# Reading a Designed Interface on Shikimate Kinase

Shikimate kinase (Bacillota), the target: MTGNIVLCGFMGCGKTSVGRRAAKLLGRELCDLDKYIEQREGLSITEIFARFGEQGFRQREARAVEEVSRQAGLVVASGGGTVLFPHNVELFHQNGAVILFLDVPLPALQERLKNDKRRPLLQKPNRRQVIEELFYQRAPLYRAAADITVDAGAPPVVVARRIVNLGL

The starting binder, a 63-residue minibinder: MAEKEFKKLMKKLIKSKNPKLVRYGKFYKRFYKKIEKENDKKTKKFYFAQNSKYMKYLLKIYQ

Predicted starting complex, target first:
Amino acid sequence: MTGNIVLCGFMGCGKTSVGRRAAKLLGRELCDLDKYIEQREGLSITEIFARFGEQGFRQREARAVEEVSRQAGLVVASGGGTVLFPHNVELFHQNGAVILFLDVPLPALQERLKNDKRRPLLQKPNRRQVIEELFYQRAPLYRAAADITVDAGAPPVVVARRIVNLGL
Amino acid sequence: MAEKEFKKLMKKLIKSKNPKLVRYGKFYKRFYKKIEKENDKKTKKFYFAQNSKYMKYLLKIYQ
Repeated sequence: MTGNIVLCGFMGCGKTSVGRRAAKLLGRELCDLDKYIEQREGLSITEIFARFGEQGFRQREARAVEEVSRQAGLVVASGGGTVLFPHNVELFHQNGAVILFLDVPLPALQERLKNDKRRPLLQKPNRRQVIEELFYQRAPLYRAAADITVDAGAPPVVVARRIVNLGL
Repeated sequence: MAEKEFKKLMKKLIKSKNPKLVRYGKFYKRFYKKIEKENDKKTKKFYFAQNSKYMKYLLKIYQ
């Protein structure tokens, strides 16, 4: 059976955009995990945090991962924290998934995010420092969780082709 | 300190009579081996603290 491909990485790494293109090239479906959680719960991610707290969200995320991991032939765009919890990594692996870290160099992330108007924490004068701190905090964890690191410092179509060329 | 608390909680999960908690504890033990080699103390502190919060939550809801 065709195992799932799970994309993880820092904000701005292109999990959804790269994932969509890779899924199309491979003839697979894209699963955006955050949207899957919202659909399953009937609530936005923000509402889930407000009602149930972060840990309640993590529990619902784990249930979603369990359900998604049992499907086959998906490209999964995971949430920013999904693979930072060992139970999610193991659930994906138990059903044969390969986890890919979309590694974007810090300078490229700074450039991609410099005009970002969607993320409130990036709408402050210290955004460059915030991005740098989060990057150094989390990049080693994504790398440790992943099976393969993919150079994602290129446009989404180029990165998607690199994923296809892995022959998964 | 954060690492010691993480290990204490991980062991408590593994020694639980609830099979679901034991399963989670084994997942955490396996990944712990990957992370203990990480040299960046801030990275490790973040990881240990975040996952300790979730392990405490698991103990609360399954007890």

## The site and the starting contacts

Shikimate kinase phosphorylates shikimate on the pathway that leads to the aromatic amino acids. The binder sat on three stretches of the enzyme: Q55 to A62, V83 to Q94, and E133 to A145. Most of this surface is helical, with F85 in a loop. It mixes nonpolar residues (L84, F85, P86, L141) with polar or charged ones (Q59, H87, E90, R138).

Everything below is computed: the structures are models, and each verdict on binding is a prediction drawn from a modeled interface, not a measurement.

The binder met the site with its second and third helices. From helix 2, F27, Y28 and F31 packed around the target's P86, while R30 formed a salt bridge with E90. From helix 3, F46 and Y47 covered L141, Q50 and N51 lay against F85, and Y54 and Y57 reached Q59. Each mutant below is compared with the baseline, the best design so far.

## From the helix 2 edge to the far end of helix 3

The first mutant carried R23Q, on helix 2. The R23Q variant's predicted affinity for the target was maintained, so the baseline stayed as it was. R23 had hydrogen-bonded to the target's Q94, and the shorter Q23 scarcely reached it. The binder's Y28 also lost its hydrogen bond to H87. Q94 is uncharged, so no salt bridge was at stake, which may be why the loss cost so little.

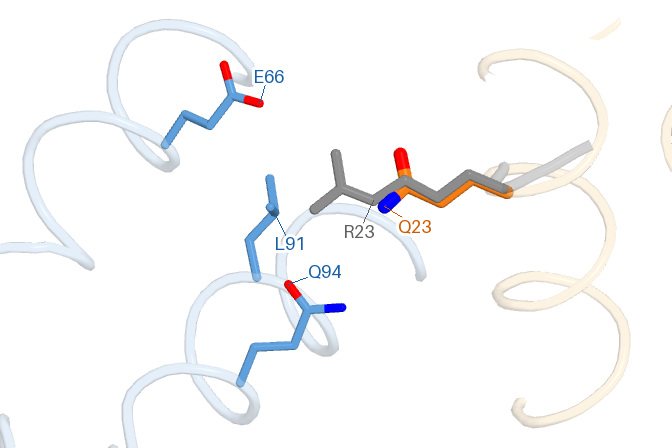
R23Q with target residues E66, L91 and Q94; the old side chain is gray, the new one orange and the target blue. Dashes in these pictures mark polar contacts in a single prediction; only those that persist from model to model count as bonds in the text.

Two helix 3 substitutions came next, Q50W and Y57H. The prediction for this binder was that the pair made it bind the target far worse, and neither was kept. Q50 had packed on F85; Y57 had packed on Q55 and Q59 and hydrogen-bonded to Q59. The model gave no dependable placement for the mutant, so there were no new contacts to compare. Tryptophan is much bulkier than glutamine and histidine is smaller than tyrosine, but this mutant could not show which change did the harm.

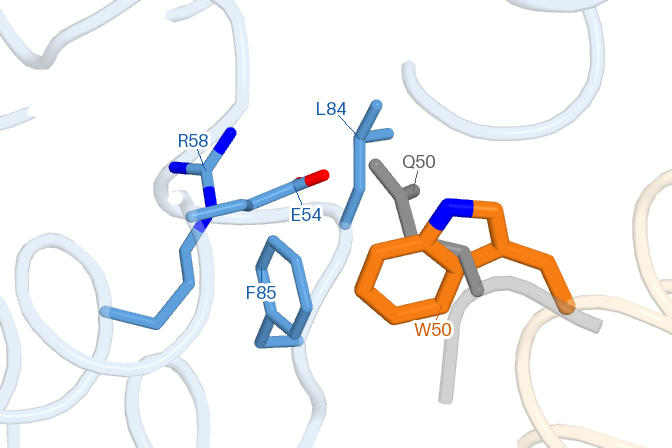
Q50W beside target residues E54, R58, L84 and F85.

F46L tested the middle of helix 3 alone. Applied to the baseline, F46L was predicted to disfavor binding, a plain loss, and F46 was retained. The phenylalanine had packed on the target's Q137, R138 and L141; the leucine made only slight contact with the same three. Y28 again lost its hydrogen bond to H87, but that had also happened with R23Q at no clear cost. The likelier reason is that leucine, smaller and without an aromatic ring, covered less of this surface.

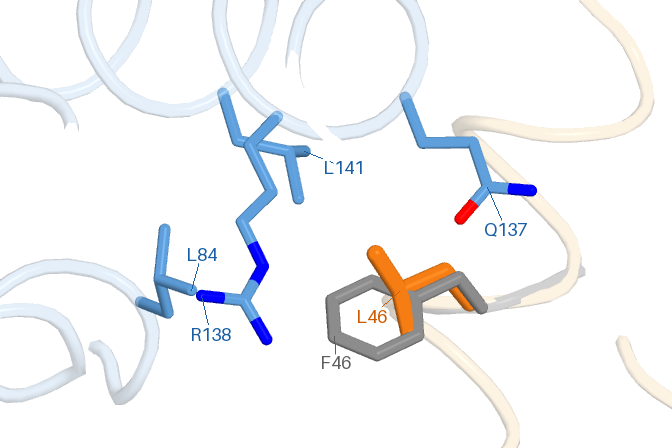
F46L with target residues L84, Q137, R138 and L141.

Another mutant joined Y24F on helix 2 to N51K on helix 3. With both in place, the binder's predicted affinity for the target fell by a large margin, and the baseline did not change. Y24 had packed on H87. N51 had packed on F85 and used its side chain to hydrogen-bond to the backbone of L84. The mutant had no trustworthy modeled pose. Y24F removes only a hydroxyl, whereas N51K puts a long, charged side chain beside nonpolar F85, so N51K is the more suspect of the two, though the pair was never separated.

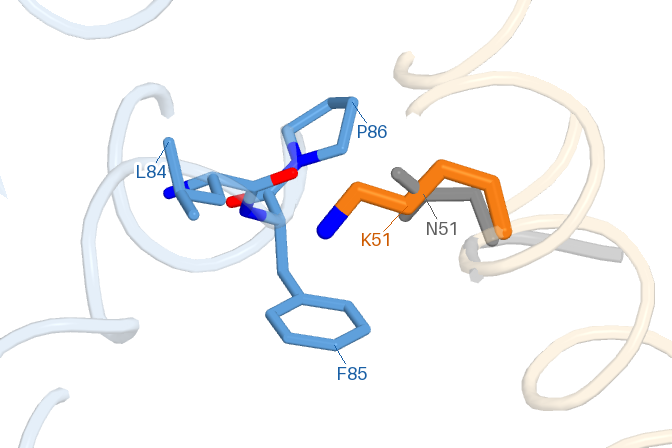
N51K laid onto the earlier design's pose, with target residues L84, F85 and P86.

Y57L returned to the far end of helix 3, this time with nothing else altered. The Y57L variant's predicted affinity for the target decreased sharply, and Y57 stayed. This tyrosine had packed on Q55 and Q59 and hydrogen-bonded to Q59. Again the model offered no reliable pose. Leucine cannot form a side-chain hydrogen bond, so a polar neighborhood such as Q55 and Q59 probably suits it poorly. Since Y57L was made alone, the loss belongs to this position.

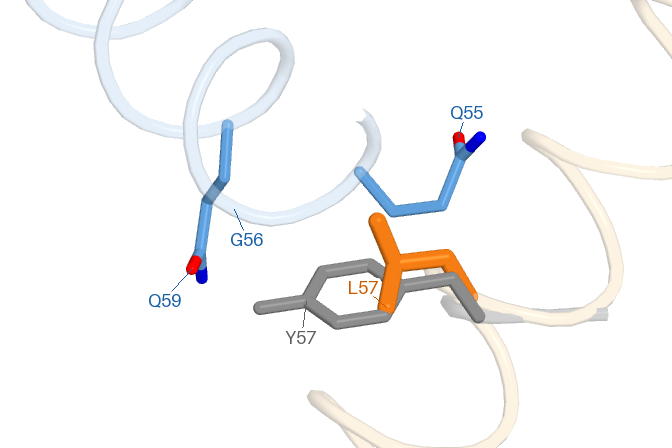
Y57L laid onto the earlier design's pose, with target residues Q55, G56 and Q59.

## The F85 contact and its neighbors

Q50I revisited the residue facing F85. The prediction for the binder was that Q50I made it bind the target far better, and the substitution entered the baseline. Q50 had packed on F85 alone; I50 packed on both L84 and F85. The gain came even though Y28 lost its hydrogen bond to H87 and Y47 its packing on P86. A plausible reason is that a compact, nonpolar side chain matches two nonpolar target residues better than a polar amide does.

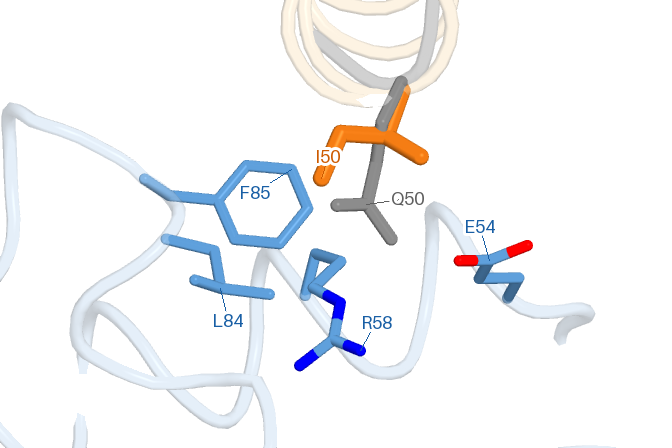
Q50I with target residues E54, R58, L84 and F85.

On this new baseline, a triple mutant combined E38P in the loop with N51H and Y54F on helix 3. Applied together, the three were predicted to disfavor binding strongly, and none was carried forward. P38 lost the packing that E38 had made on P140. H51 kept both of N51's contacts, the hydrogen bond to the backbone of L84 and the packing on F85. F54 still packed on R58, F85 and H87 but no longer on Q59. Elsewhere, I50 came away from L84 and F85, and R23 lost its bond to Q94, while K34 gained packing on A144 and I35 on L141. The lost nonpolar contact at I50 may account for much of the drop, but the three substitutions cannot be told apart.

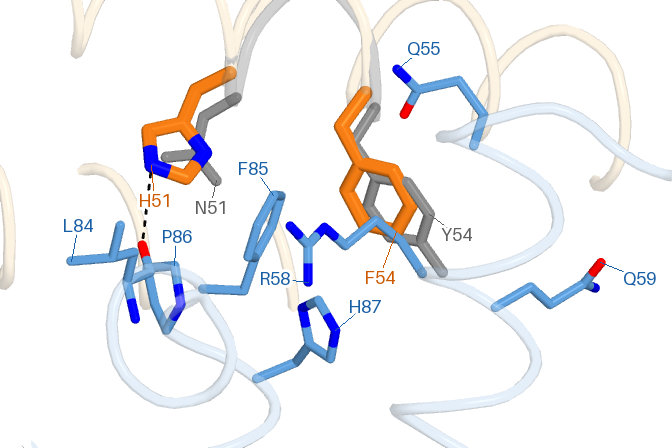
Y54F and N51H with target residues Q55, R58, Q59, L84, F85, P86 and H87.

F46Y and I50F were then made together. With F46Y and I50F, the predicted affinity of the binder for the target fell steeply, and the baseline held. Y46 kept its packing on Q137, R138 and L141 and gained a hydrogen bond to R138, but lost contact with L84. F50 still packed on L84 and F85. Other losses lay further off: R23 to Q94, E38 to P140, and T43 to the backbone of Y136. The contacts at the two substituted positions do not explain so large a drop. Phenylalanine is bulkier than isoleucine and may have strained the fit, but that is a guess.

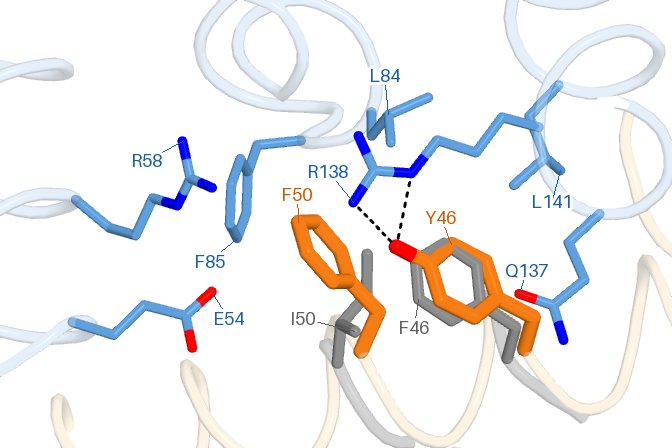
F46Y and I50F with target residues E54, R58, L84, F85, Q137, R138 and L141.

## The P86 patch and the P140 side

The next mutant changed three residues: F31W on helix 2, with T43A and Y47F on helix 3. This variant's predicted affinity for the target increased, a plain gain, and all three became part of the baseline. F31 had packed on P86 and A145; W31 kept those contacts, added V89, and hydrogen-bonded to E90. A43 gave up T43's hydrogen bond to the backbone of Y136 but still packed on P140 and L141. F47 packed on P86 as well as L141, where Y47 had touched only L141. Tryptophan offers both a large aromatic surface and a polar NH, which suits a patch with nonpolar P86 and V89 beside acidic E90. Still, the gain belongs to the trio.

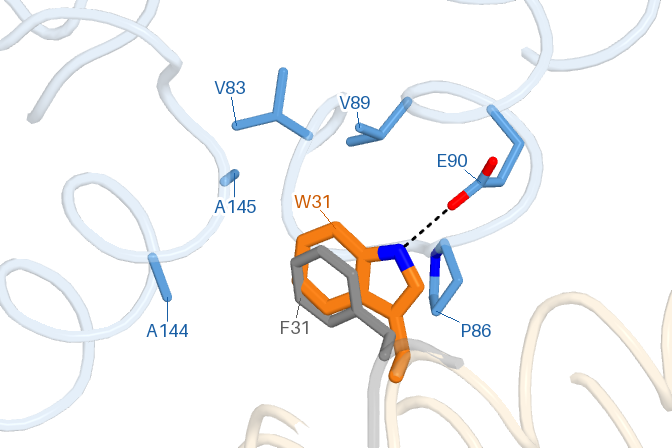
F31W with target residues V83, P86, V89, E90, A144 and A145.

D40A in the loop was paired with N51Y on helix 3. The prediction for the binder was that the two made it bind the target far worse, so D40 and N51 remained. A40 packed on P140 just as D40 had. Y51 kept the hydrogen bond to the backbone of L84 and packed on L84 as well as F85. The losses fell on neighbors: F46 left R138, F47 left P86 and I50 left L84. Tyrosine is much larger than asparagine and may have pushed those side chains aside, although some contacts were gained elsewhere.

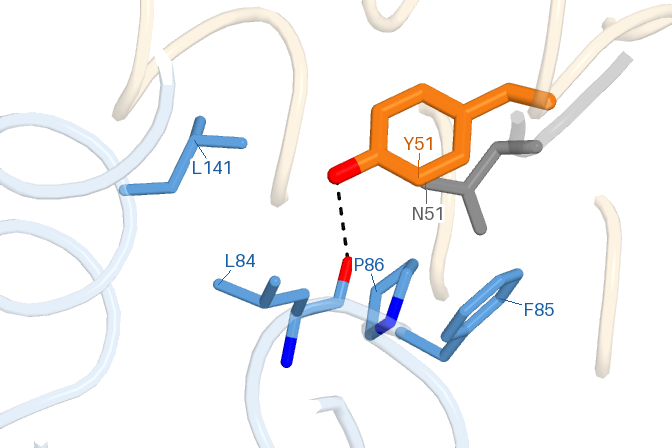
N51Y with target residues L84, F85, P86 and L141.

Three helix 3 substitutions followed: A43Y, N51D and I61L. Applied to the baseline, they were predicted to disfavor binding by a large margin, and all were dropped. A43 had packed on P140 and L141, and N51 had made its usual contacts with L84 and F85, whereas I61 had only grazed Q59. No dependable pose emerged, so the new contacts are unknown. The small alanine may leave little room for a tyrosine, but N51D could equally be to blame.

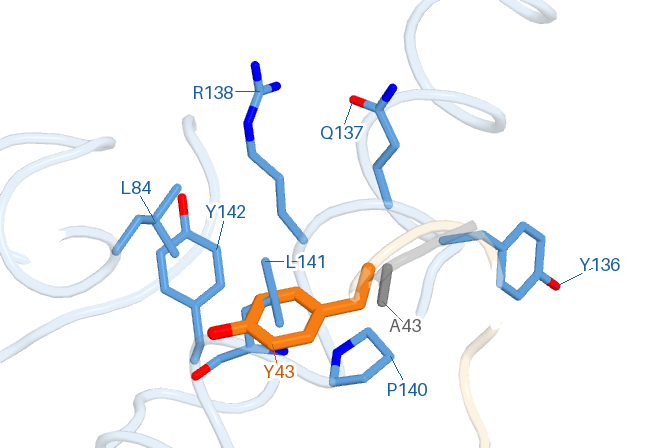
A43Y laid onto the earlier design's pose, with target residues L84, Y136, Q137, R138, P140, L141 and Y142.

F27W on helix 2 was combined with E38I in the loop. With F27W and E38I, the predicted affinity of the binder for the target rose, again plainly, and both joined the baseline. F27 had packed on H87 and E90; W27 kept both and reached L91. E38 had scarcely met P140, while I38 packed on it properly. Both changes added nonpolar contact, a likely reason for the gain, though their shares are unknown.

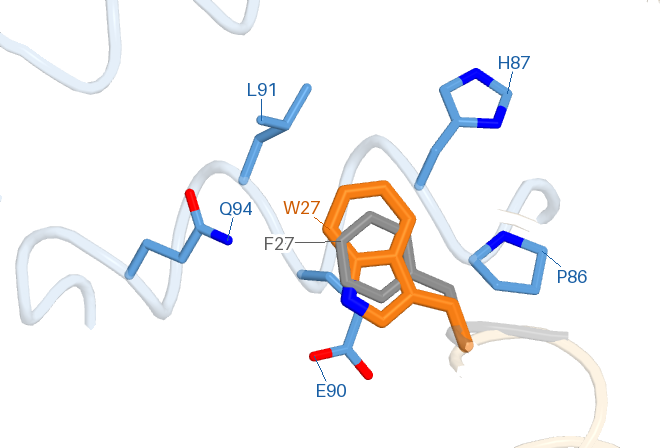
F27W with target residues P86, H87, E90, L91 and Q94.

## Helix 1, the loop and the edges of helix 3

A further triple mutant held L21A on helix 2, D40I in the loop and K53E on helix 3. Its predicted affinity for the target was maintained, and the baseline was left alone. Neither L21 nor A21 had a steady contact with the target. I40 packed on P140 as D40 had, and position 53 only brushed Q55 either way. A43 gained packing on Q137 while Y54 lost Q59. With the direct contacts so little changed, a level result is unsurprising.

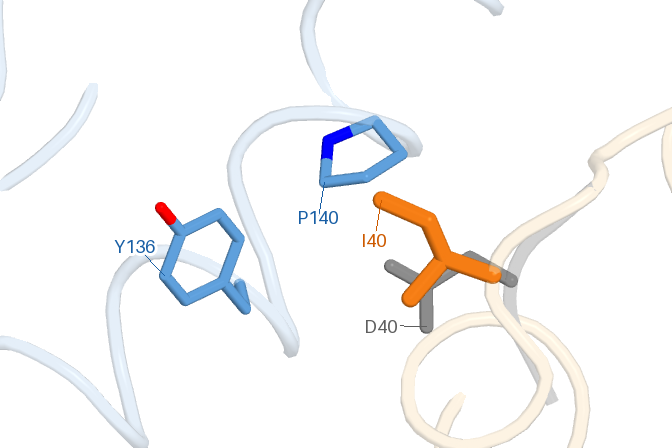
D40I with target residues Y136 and P140.

K11N changed a helix 1 residue. The prediction for the binder was that K11N made it bind the target no differently, and K11 was kept. Neither side chain had a steady contact with the target, so there was little for the swap to disturb.

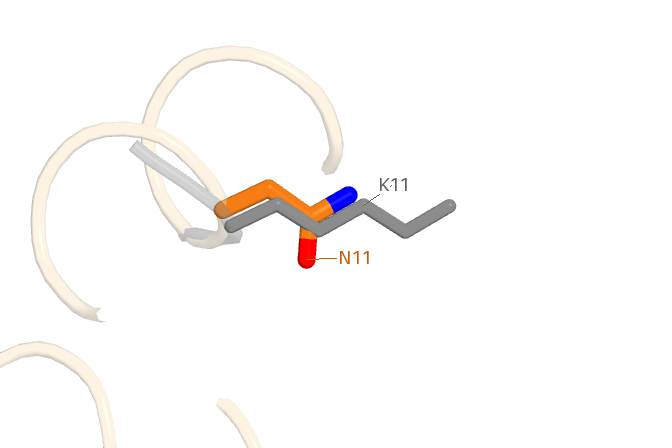
K11N, with no target residue close enough to be drawn.

M1S, at the start of the chain, came with I14L on helix 1. Applied to the baseline, the pair was predicted to be binding-neutral, and neither was adopted. Both positions lacked steady target contacts before and after, which fits the result.

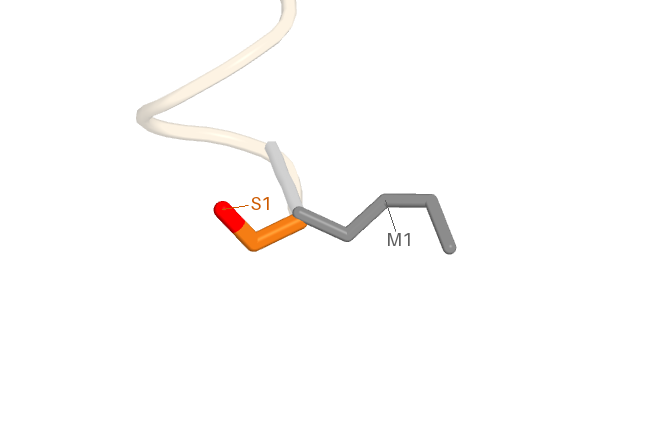
M1S, with no target residue close enough to be drawn.

K53E was also made by itself. With K53E, the predicted affinity of the binder for the target stayed where it was, and so did the baseline. Lysine and glutamate alike only skimmed Q55, an uncharged residue, which may be why reversing the charge mattered so little.

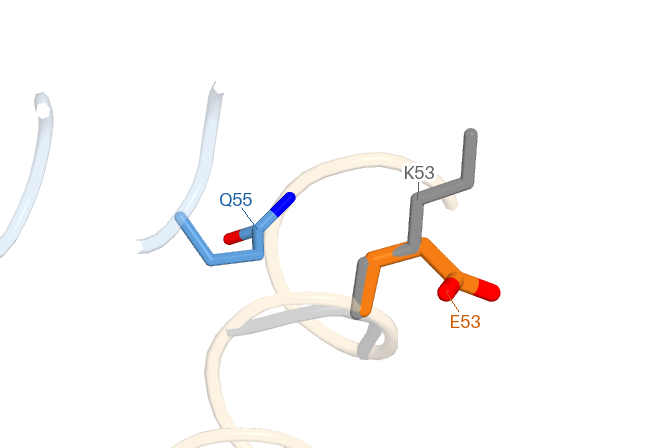
K53E with target residue Q55.

K42P altered a residue near the start of helix 3. The K42P variant's predicted affinity for the target was maintained, and K42 remained. K42 had touched E133 and Q137 only faintly; P42 kept just the faint touch on Q137. So weak a contact with acidic E133 probably contributed little.

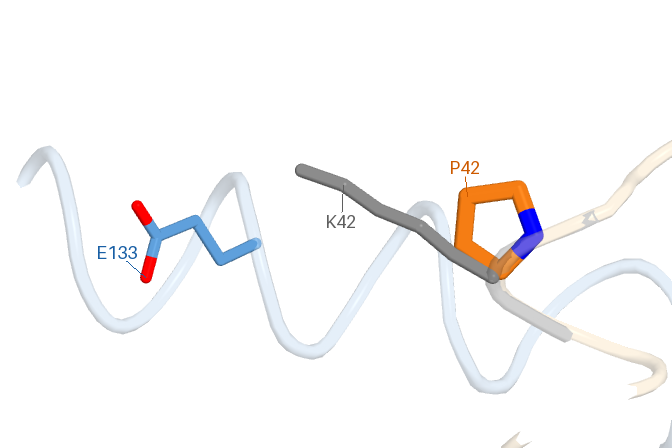
K42P with target residue E133.

A43Q placed a longer, polar side chain beside P140 and L141. The prediction for the binder was that A43Q made it bind the target worse, a plain loss, and A43 stayed. Q43 hydrogen-bonded to the backbone of Y136 and still packed on P140, but lost L141. I38 and D40 also lost their packing on P140. The new hydrogen bond apparently did not repay the lost nonpolar contact.

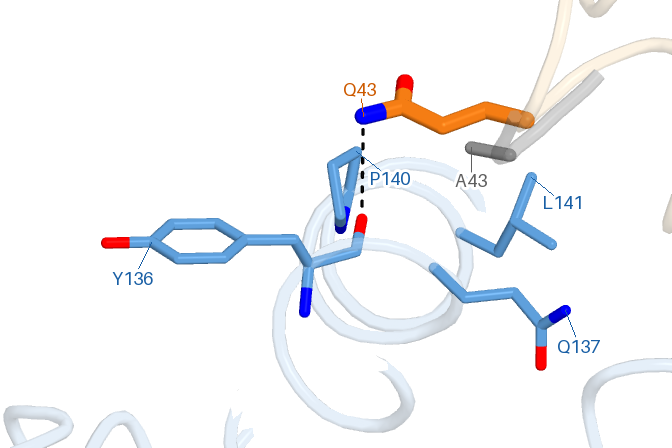
A43Q with target residues Y136, Q137, P140 and L141.

The overall best was therefore the baseline set by F27W and E38I, which also carried Q50I, F31W, T43A and Y47F. It was predicted to bind far better than the starting design.

Best design: MAEKEFKKLMKKLIKSKNPKLVRYGKWYKRWYKKIEKINDKKAKKFFFAINSKYMKYLLKIYQ

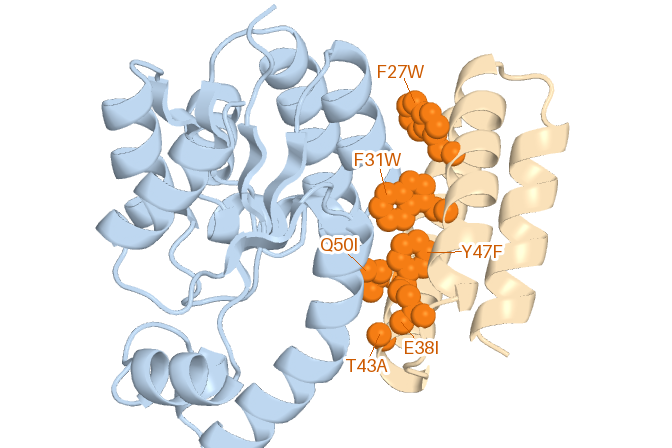
The whole complex, with the target pale blue, the binder pale orange and the side chains that differ from the start as orange spheres.

## What this target wants from a binder

The predictions favor a broad nonpolar core with a few well-placed polar contacts. Opposite L84 and F85, position 50 wants a compact nonpolar side chain: isoleucine alone brought a large gain, while tryptophan and phenylalanine appeared only in mutants that fell badly. Around P86, H87 and E90, large aromatics at 27 and 31 are favored, though each tryptophan arrived with other changes. Near L141, phenylalanine is the best choice seen at 46, and a small residue at 43 looks safer than a long or bulky one.

Two polar contacts deserve care. Y57, beside Q55 and Q59, should stay a tyrosine, since leucine alone was very costly. N51, which bonds to the backbone of L84, is best left alone: lysine, histidine, tyrosine and aspartate all appeared in much weaker mutants, though never by themselves. The salt bridge from R30 to E90 was never tested, so its worth is unknown.

Positions with little or no target contact, such as 11, 42 and 53, tolerated change without predicted benefit. What to avoid is bulk forced in beside F85 or P140, and a new hydrogen bond bought with lost nonpolar packing.